The target is the serine/threonine-protein kinase RsbW from Pseudonocardia: MPQEDIPSEPVTTGSSTVEIRTAASPSLIPTVRAVASDLAARADFDLDAISDLRMAVDEACATLVGLATAGSALLCTFDVHGERIDVSAEVHTAAGATLPTDSFGWRVLQTLADQVSIETPETTDGSTALRIRLHKLAGPAL

The starting design is a 75-residue minibinder: GLSKEEAEREYLEYLEKLARIALRAFRAGIMSKEEVRREFRKHALRSHIEHWRPYGVDYEPLYRKVKDKLMKEVQ

Folding the sequences together gives this model.
Amino acid sequence: MPQEDIPSEPVTTGSSTVEIRTAASPSLIPTVRAVASDLAARADFDLDAISDLRMAVDEACATLVGLATAGSALLCTFDVHGERIDVSAEVHTAAGATLPTDSFGWRVLQTLADQVSIETPETTDGSTALRIRLHKLAGPAL
Amino acid sequence: GLSKEEAEREYLEYLEKLARIALRAFRAGIMSKEEVRREFRKHALRSHIEHWRPYGVDYEPLYRKVKDKLMKEVQ
């Protein structure tokens, strides 16, 4: 009996992942911003959404770099899902560090991103980390 | 690769977004007039130094245009 009637066409995958690790330095945030812009442009985000994502990434990274311990890294992960990009940014911090969620900068971030949240991820070496998660939609549905 | 003119337009657009955020916070009673002035200036200057100055964008005329409009509206 010949056998296979399974079509092997995959569901179209509309996602890809880019991970960037840099020094947690203000001077390297433009590189992260450039990647965010490039990914959104390749995913055909509208111009307002590209601008908003770019500035949200800048704000998130600036906030985290301001809390990072000396010599630590900024880890950014971009997950592109067709009409949405998820961003995760994370640094190591001193114990007890908190994000300033009552600040103007946090309000800027909340306005530019479609959603934003804070996490305190577990580390493998007992250090403390803070993570900002956000996502941006490509643009208004028609 | 932005031209200076493109960067000026993008910086102005960013300043206008900042101003709208600040105005909403003022009208909601979350920020005082003094906090609006302080926070707008702080964010406008930081973003200029970090993102727009390398393209040759002049801070003062664009900042003042948006700040003056914002401060009239936070009466």
């Amino acid at each position: 009996m010949p056998q296979e009637d399974i079509p092997s066409e995959p569901v179209t995958t509309g996602s890809s992942t880019v991970e960037i690790r840099t020094a947690a330095s203000p001077s390297l945030i433009p590189t992260v911003r450039a990647v965010a812009s490039d990914l959104a442009a390749r995913a055909d985000f509208d111009l307002d959404a590209i601008s908003d994502l770019r500035m949200a990434v800048d704000e998130a990274c600036a906030t985290l770099v301001g809390l990072a311990t000396a010599g630590s890294a900024l880890l950014c992960t971009f997950d592109v899902h067709g009409e949405r990009i998820d961003v995760s940014a994370e640094v190591h911090t001193a114990a007890g560090a908190t994000l300033p969620t009552d600040s103007f900068g946090w309000r800027v971030l909340q306005t530019l991103a479609d959603q934003v949240s804070i996490e305190t991820p577990e580390t493998t070496d007992g250090s403390t980390a803070l993570r900002i998660r956000l996502h941006k939609l490509a643009g208004p549905a028609l | 690769g932005l031209s200076k003119e493109e960067a000026e337009r993008e910086y102005l657009e960013y300043l206008e977004k900042l101003a709208r955020i600040a105005l909403r916070a003022f009208r909601a009673g979350i920020m005082s007039k003094e906090e609006v002035r302080r926070e707008f200036r702080k964010h406008a200057l930081r973003s200029h130094i970090e993102h727009w100055r390398p393209y040759g964008v002049d801070y003062e005329p664009l900042y003042r245009k948006v700040k003056d409009k914002l401060m009239k509206e936070v009466q």

The site is helical and mixes charged and nonpolar surfaces. Binder Glu10, Lys17 and Arg46 form salt bridges with target Arg54, Asp52 and Glu59, respectively, while binder helices 1 and 2 and their connecting loop gather around target Phe104. Every structure and binding outcome here is computed rather than measured. Each trial alters the template, meaning the best design so far.

Q: Do Glu39Asn and Glu50Arg together favour or disfavour binding?

A: They are predicted to disfavour it. In binder helix 2, Glu39 rests against target Phe104 and Glu50 grazes target Arg33. Arg50 might repel that arginine, but the variant has no reliable pose and neither change is isolated. Both are dropped.

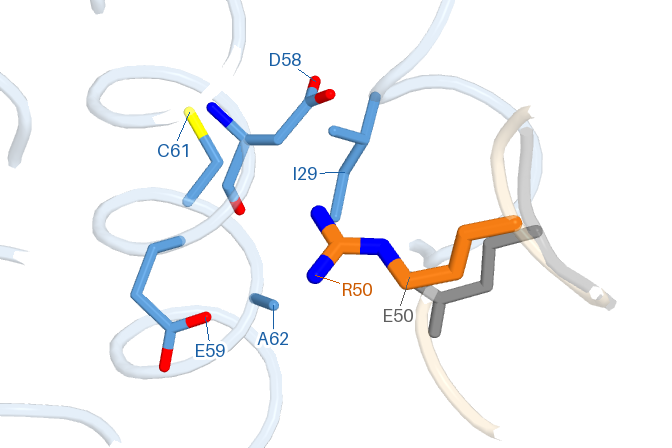
Glu50Arg overlaid on the template's pose, with the old side chain gray, the new orange, and target residues including Ile29 and Asp58 blue. Only one of the repeated predictions is pictured each time, with dashes for its possible hydrogen bonds; some don't hold up in repeat predictions, and the text doesn't count them.

Q: Do Tyr14Val and Leu18His make this a weaker binder?

A: Yes, weaker by prediction, so the template stays. In helix 1, Tyr14 contacts target Met55, and Leu18 contacts target Phe104 and Val108. The new contacts are uncertain, but a smaller valine and a polar histidine may cover this nonpolar surface poorly.

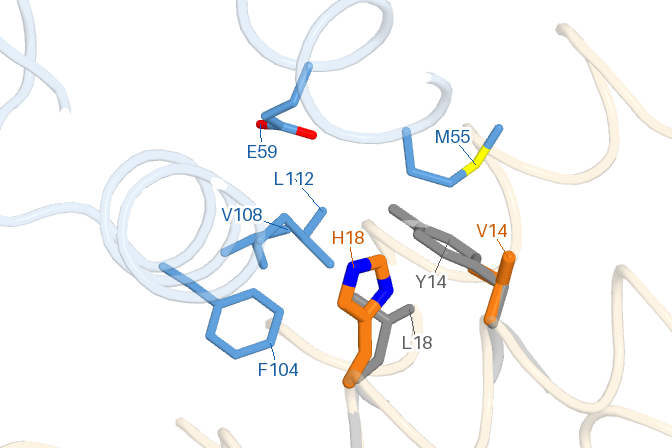
Tyr14Val and Leu18His overlaid on the template's pose, with target Met55, Phe104 and Val108.

Q: Does Tyr14Glu alone weaken binding?

A: Yes, modelled binding weakens, and the change is dropped. Losing the ring against target Met55 may be costly in this template, though the glutamate cannot be placed reliably.

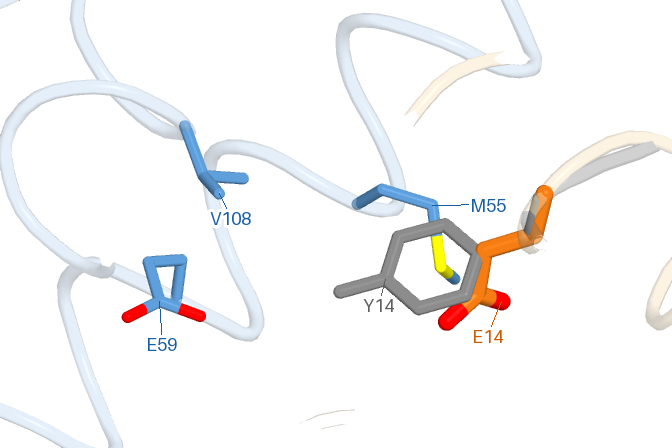
Tyr14Glu overlaid on the template's pose, with target Met55, Glu59 and Val108.

Q: Is complex formation favoured or disfavoured by Glu39Arg?

A: Disfavoured, in the prediction, so Glu39 stays. The change reverses the charge and lengthens a side chain lying against target Phe104. Either could matter, and there is no dependable pose to distinguish them.

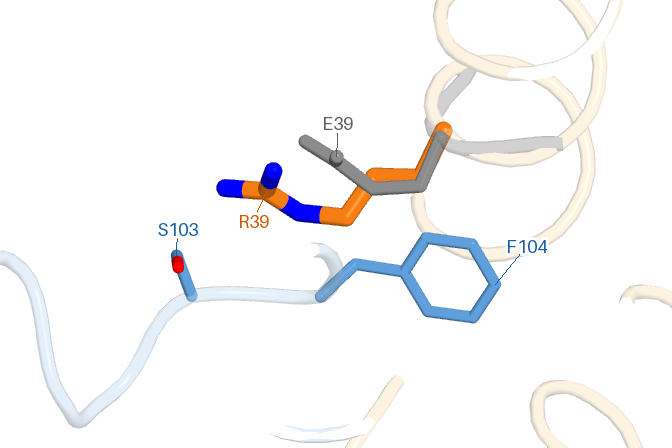
Glu39Arg overlaid on the template's pose, with target Ser103 and Phe104.

Q: Is binding lower or higher after Trp52Tyr?

A: Neither; predicted binding is essentially the same, and the template stands. Binder Trp52, in helix 2, only brushes target Arg54 and Met55, so exchanging aromatic rings may matter little. The tyrosine's placement is uncertain.

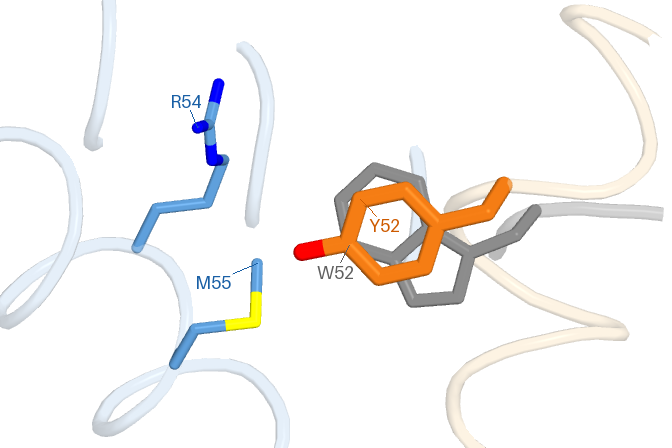
Trp52Tyr with target Arg54 and Met55.

Q: Following Lys17Tyr, how does the binder compare with the template?

A: It is predicted to bind worse, so Lys17 stays in helix 1. Neutral tyrosine cannot replace its salt bridge to target Asp52, a plausible cause, although the new contacts are unresolved.

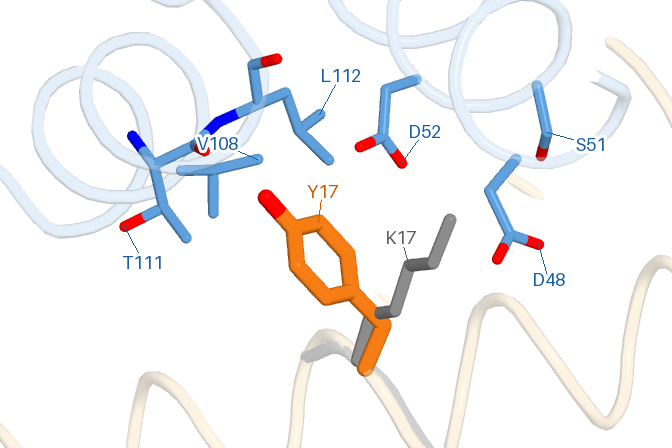
Lys17Tyr overlaid on the template's pose, with target Asp48, Ser51 and Asp52.

Q: Does Ile30Asp favour or disfavour binding?

A: It strongly favours predicted binding. The binder's loop isoleucine lies against target Arg107; aspartate keeps that contact and adds a salt bridge. Binder Ala25 also comes to rest on this arginine. Charge pairing probably anchors the loop, and Asp30 joins the template.

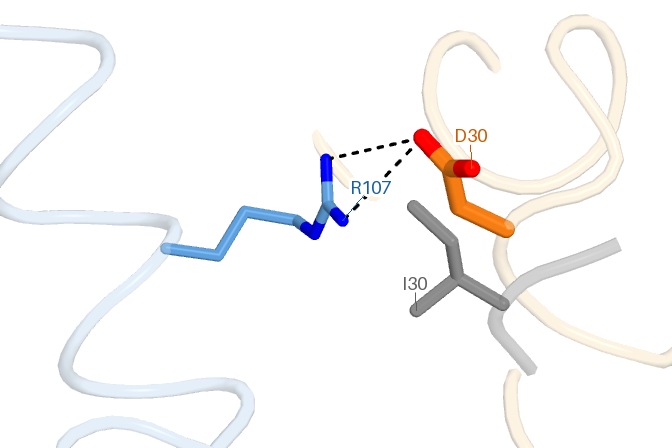
Ile30Asp with target Arg107.

Q: Does Ala22Phe make this a weaker binder?

A: Yes, far weaker by prediction, and it is dropped. Ala22, in helix 1, sits directly against target Phe104. The variant cannot be positioned with confidence, but a bulky ring probably takes space that the target's ring needs.

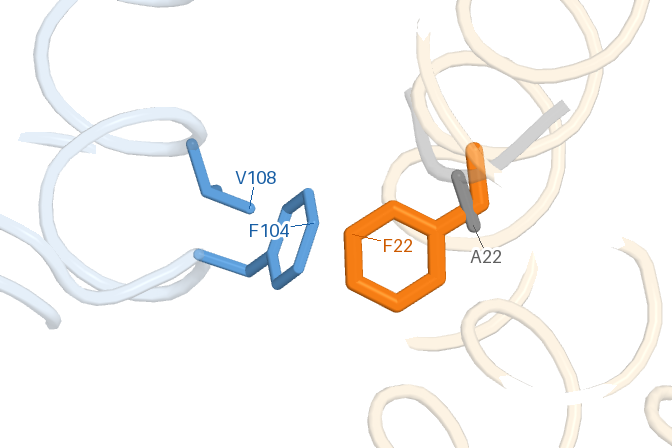
Ala22Phe with target Phe104 and Val108.

Q: Do Leu18Ile and Asp30Ser weaken binding?

A: Yes, computed binding weakens, and neither is kept. Leu18 touches target Phe104 in this template, and Ile18 reaches target Val108 as well. Ser30 loses the salt bridge and only skims target Arg107. That loss seems the likelier cause, but the changes are not tested separately.

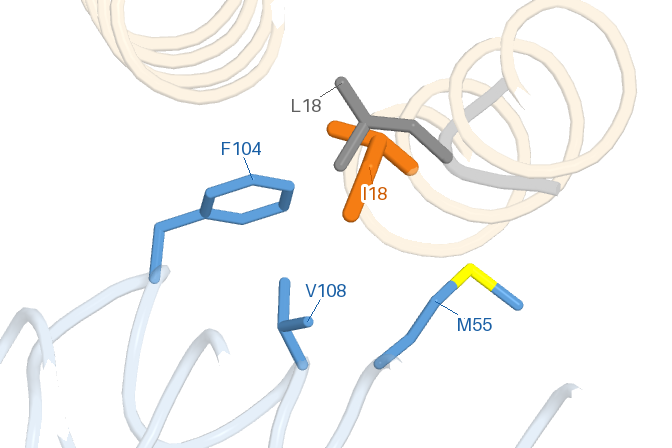
Leu18Ile with target Met55, Phe104 and Val108.

Q: Is complex formation favoured or disfavoured by Asp30Glu with Glu39Ile?

A: Strongly disfavoured in the model, so the template stands. Glu30 retains the charge but may be too long to pair well with target Arg107, while branched Ile39 may fit poorly against target Phe104. Without a trustworthy pose or separate trials, neither can be singled out.

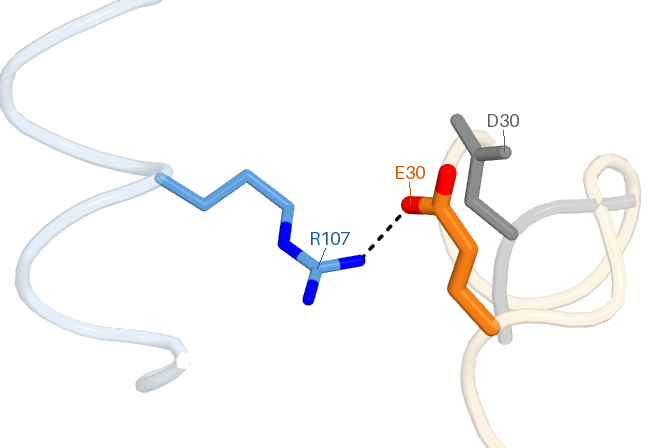
Asp30Glu with target Arg107.

Q: Is binding lower or higher after Tyr14Glu with Ala25Gly?

A: Much higher, as predicted, and both helix 1 changes enter the template. Glu14 keeps the contact with target Met55 and adds a salt bridge to target Arg54, while Gly25 largely gives up alanine's contact with target Arg107. Binder Lys17 gains a salt bridge to target Asp48, and binder Leu18 regains target Val108.

Tyr14Glu alone lowers predicted binding in the starting design, so its value apparently depends on context. Gly25, the inherited Asp30 or both may let the helix settle where these charges can pair. Neither new change earns the credit alone.

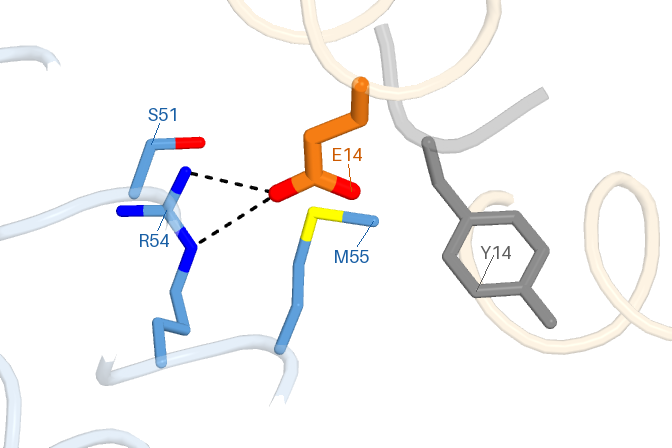
Tyr14Glu with target Ser51, Arg54 and Met55.

Q: Following Glu50Ile, how does the binder compare with the template?

A: It is predicted to bind better, and Ile50 is carried forward. Glu50 sits near the like charge of target Asp58, whereas isoleucine nestles against target Pro26, Ile29 and Pro30. Trading repulsion for nonpolar contact probably explains the gain. Binder Lys17 and Arg46 also pick up target Leu112 and Ala62, respectively.

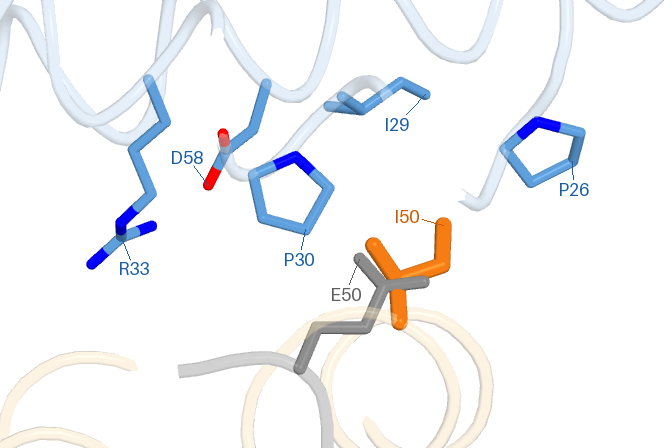
Glu50Ile with target Pro26, Ile29, Pro30 and Asp58.

Q: Does Ala22Ile favour or disfavour binding?

A: It strongly disfavours modelled binding, so Ala22 stays. Isoleucine still touches target Phe104, but binder Glu10 loses its salt bridge to target Arg54, and binder Leu18 loses target Met55 and Val108. Extra bulk seems to displace helix 1, consistent with the phenylalanine result here.

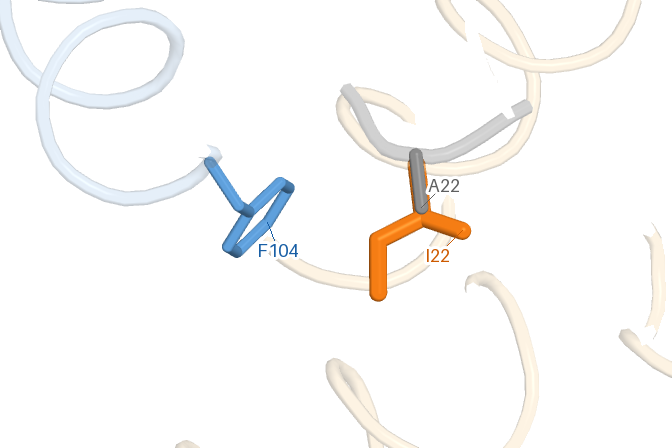
Ala22Ile with target Phe104.

Q: Does His51Asn make this a weaker binder?

A: No, predicted binding is about unchanged, and the template keeps His51. This helix 2 residue lies against target Ile29, Pro30, Arg33 and Asp58, hydrogen-bonding to the last. Asparagine retains only the hydrogen bond, and binder Lys17 loses target Leu112, suggesting that this packing is dispensable.

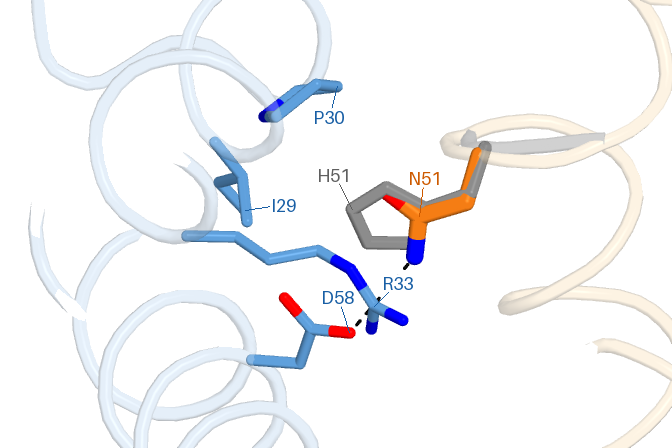
His51Asn with target Ile29, Pro30, Arg33 and Asp58.

Q: Does His51Met weaken binding?

A: No, computed binding looks unaffected, and the template stands. Methionine touches target Pro30 and Arg33 but gives up target Ile29 and the hydrogen bond to target Asp58. Binder Lys17 again loses target Leu112. Either packing or a hydrogen bond may suffice at position 51.

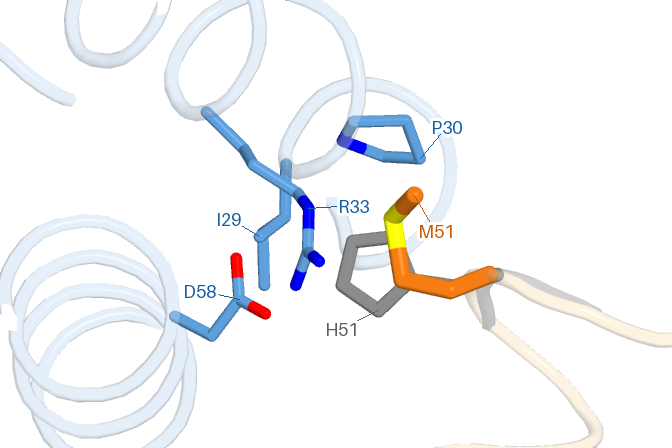
His51Met with target Ile29, Pro30, Arg33 and Asp58.

Q: Is complex formation favoured or disfavoured by Ile21Leu?

A: Disfavoured, by prediction, so Ile21 stays. From helix 1 it spans target Phe104, Arg107, Val108, Thr111 and Leu112. Leucine misses the arginine, and binder Leu18 loses target Val108. Since the two side chains are equal in size, the position of the branch probably matters.

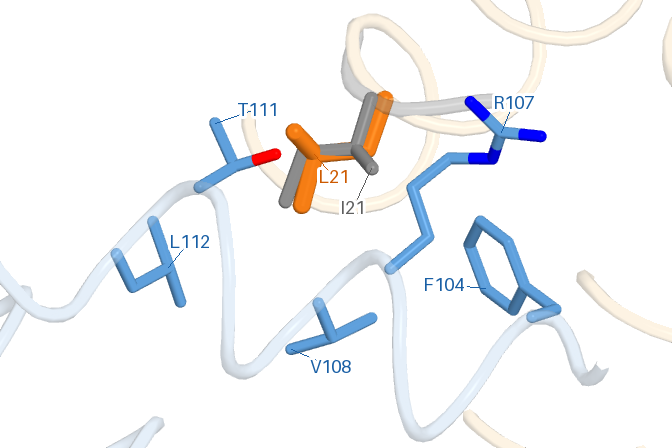
Ile21Leu with target Phe104, Arg107, Val108, Thr111 and Leu112.

Q: Is binding lower or higher after Lys33Arg with His51Asn?

A: Neither; expected binding is essentially the same, and neither change is kept. Binder position 33, in helix 2, makes no lasting target contact with either side chain. Asn51 again keeps just the hydrogen bond to target Asp58, while binder Lys17 loses target Leu112.

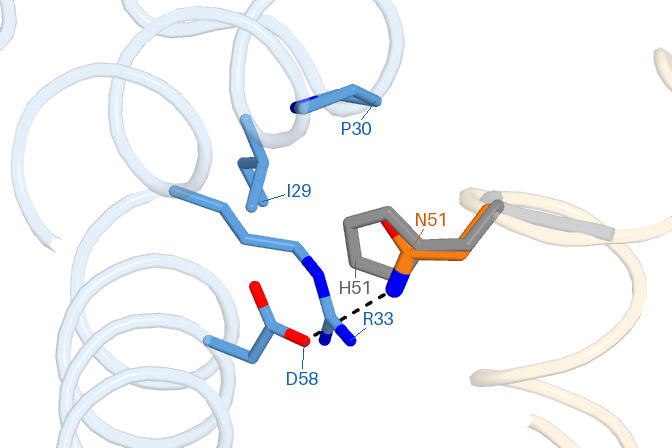
His51Asn with target Ile29, Pro30, Arg33 and Asp58.

The best design overall carries Tyr14Glu, Ala25Gly, Ile30Asp and Glu50Ile: GLSKEEAEREYLEELEKLARIALRGFRAGDMSKEEVRREFRKHALRSHIIHWRPYGVDYEPLYRKVKDKLMKEVQ

It is predicted to bind far better than the start, with a confidently modelled interface.

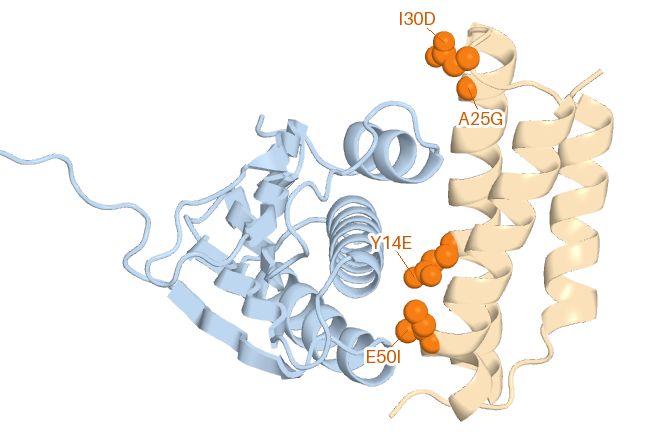
The final complex, with the target pale blue, the binder pale orange and side chains that differ from the start as orange spheres.

The predictions favour a close fit around target Phe104 and Val108, with a β-branched isoleucine at binder position 21 and a small alanine at 22, supported by binder Leu18, Met31, Glu39 and His43. They also favour aspartate at 30 for target Arg107, and a nonpolar side chain at 50 for target Pro26, Ile29 and Pro30.

Complementary charges complete the modelled interface. Binder Lys17 pairs with target Asp48 and Asp52, binder Arg46 with target Glu59, and binder Glu10 with target Arg33 and Arg54. Binder Glu14 ends up paired with target Arg33, although close to target Asp58, and appears in an improved design only alongside Gly25 and Asp30. Binder position 51 accepts histidine, asparagine or methionine.

The predictions argue against giving the binder bulk at 22, leucine at 21, tyrosine at 17 or arginine at 39, and against leaving an acid at 50 beside target Asp58.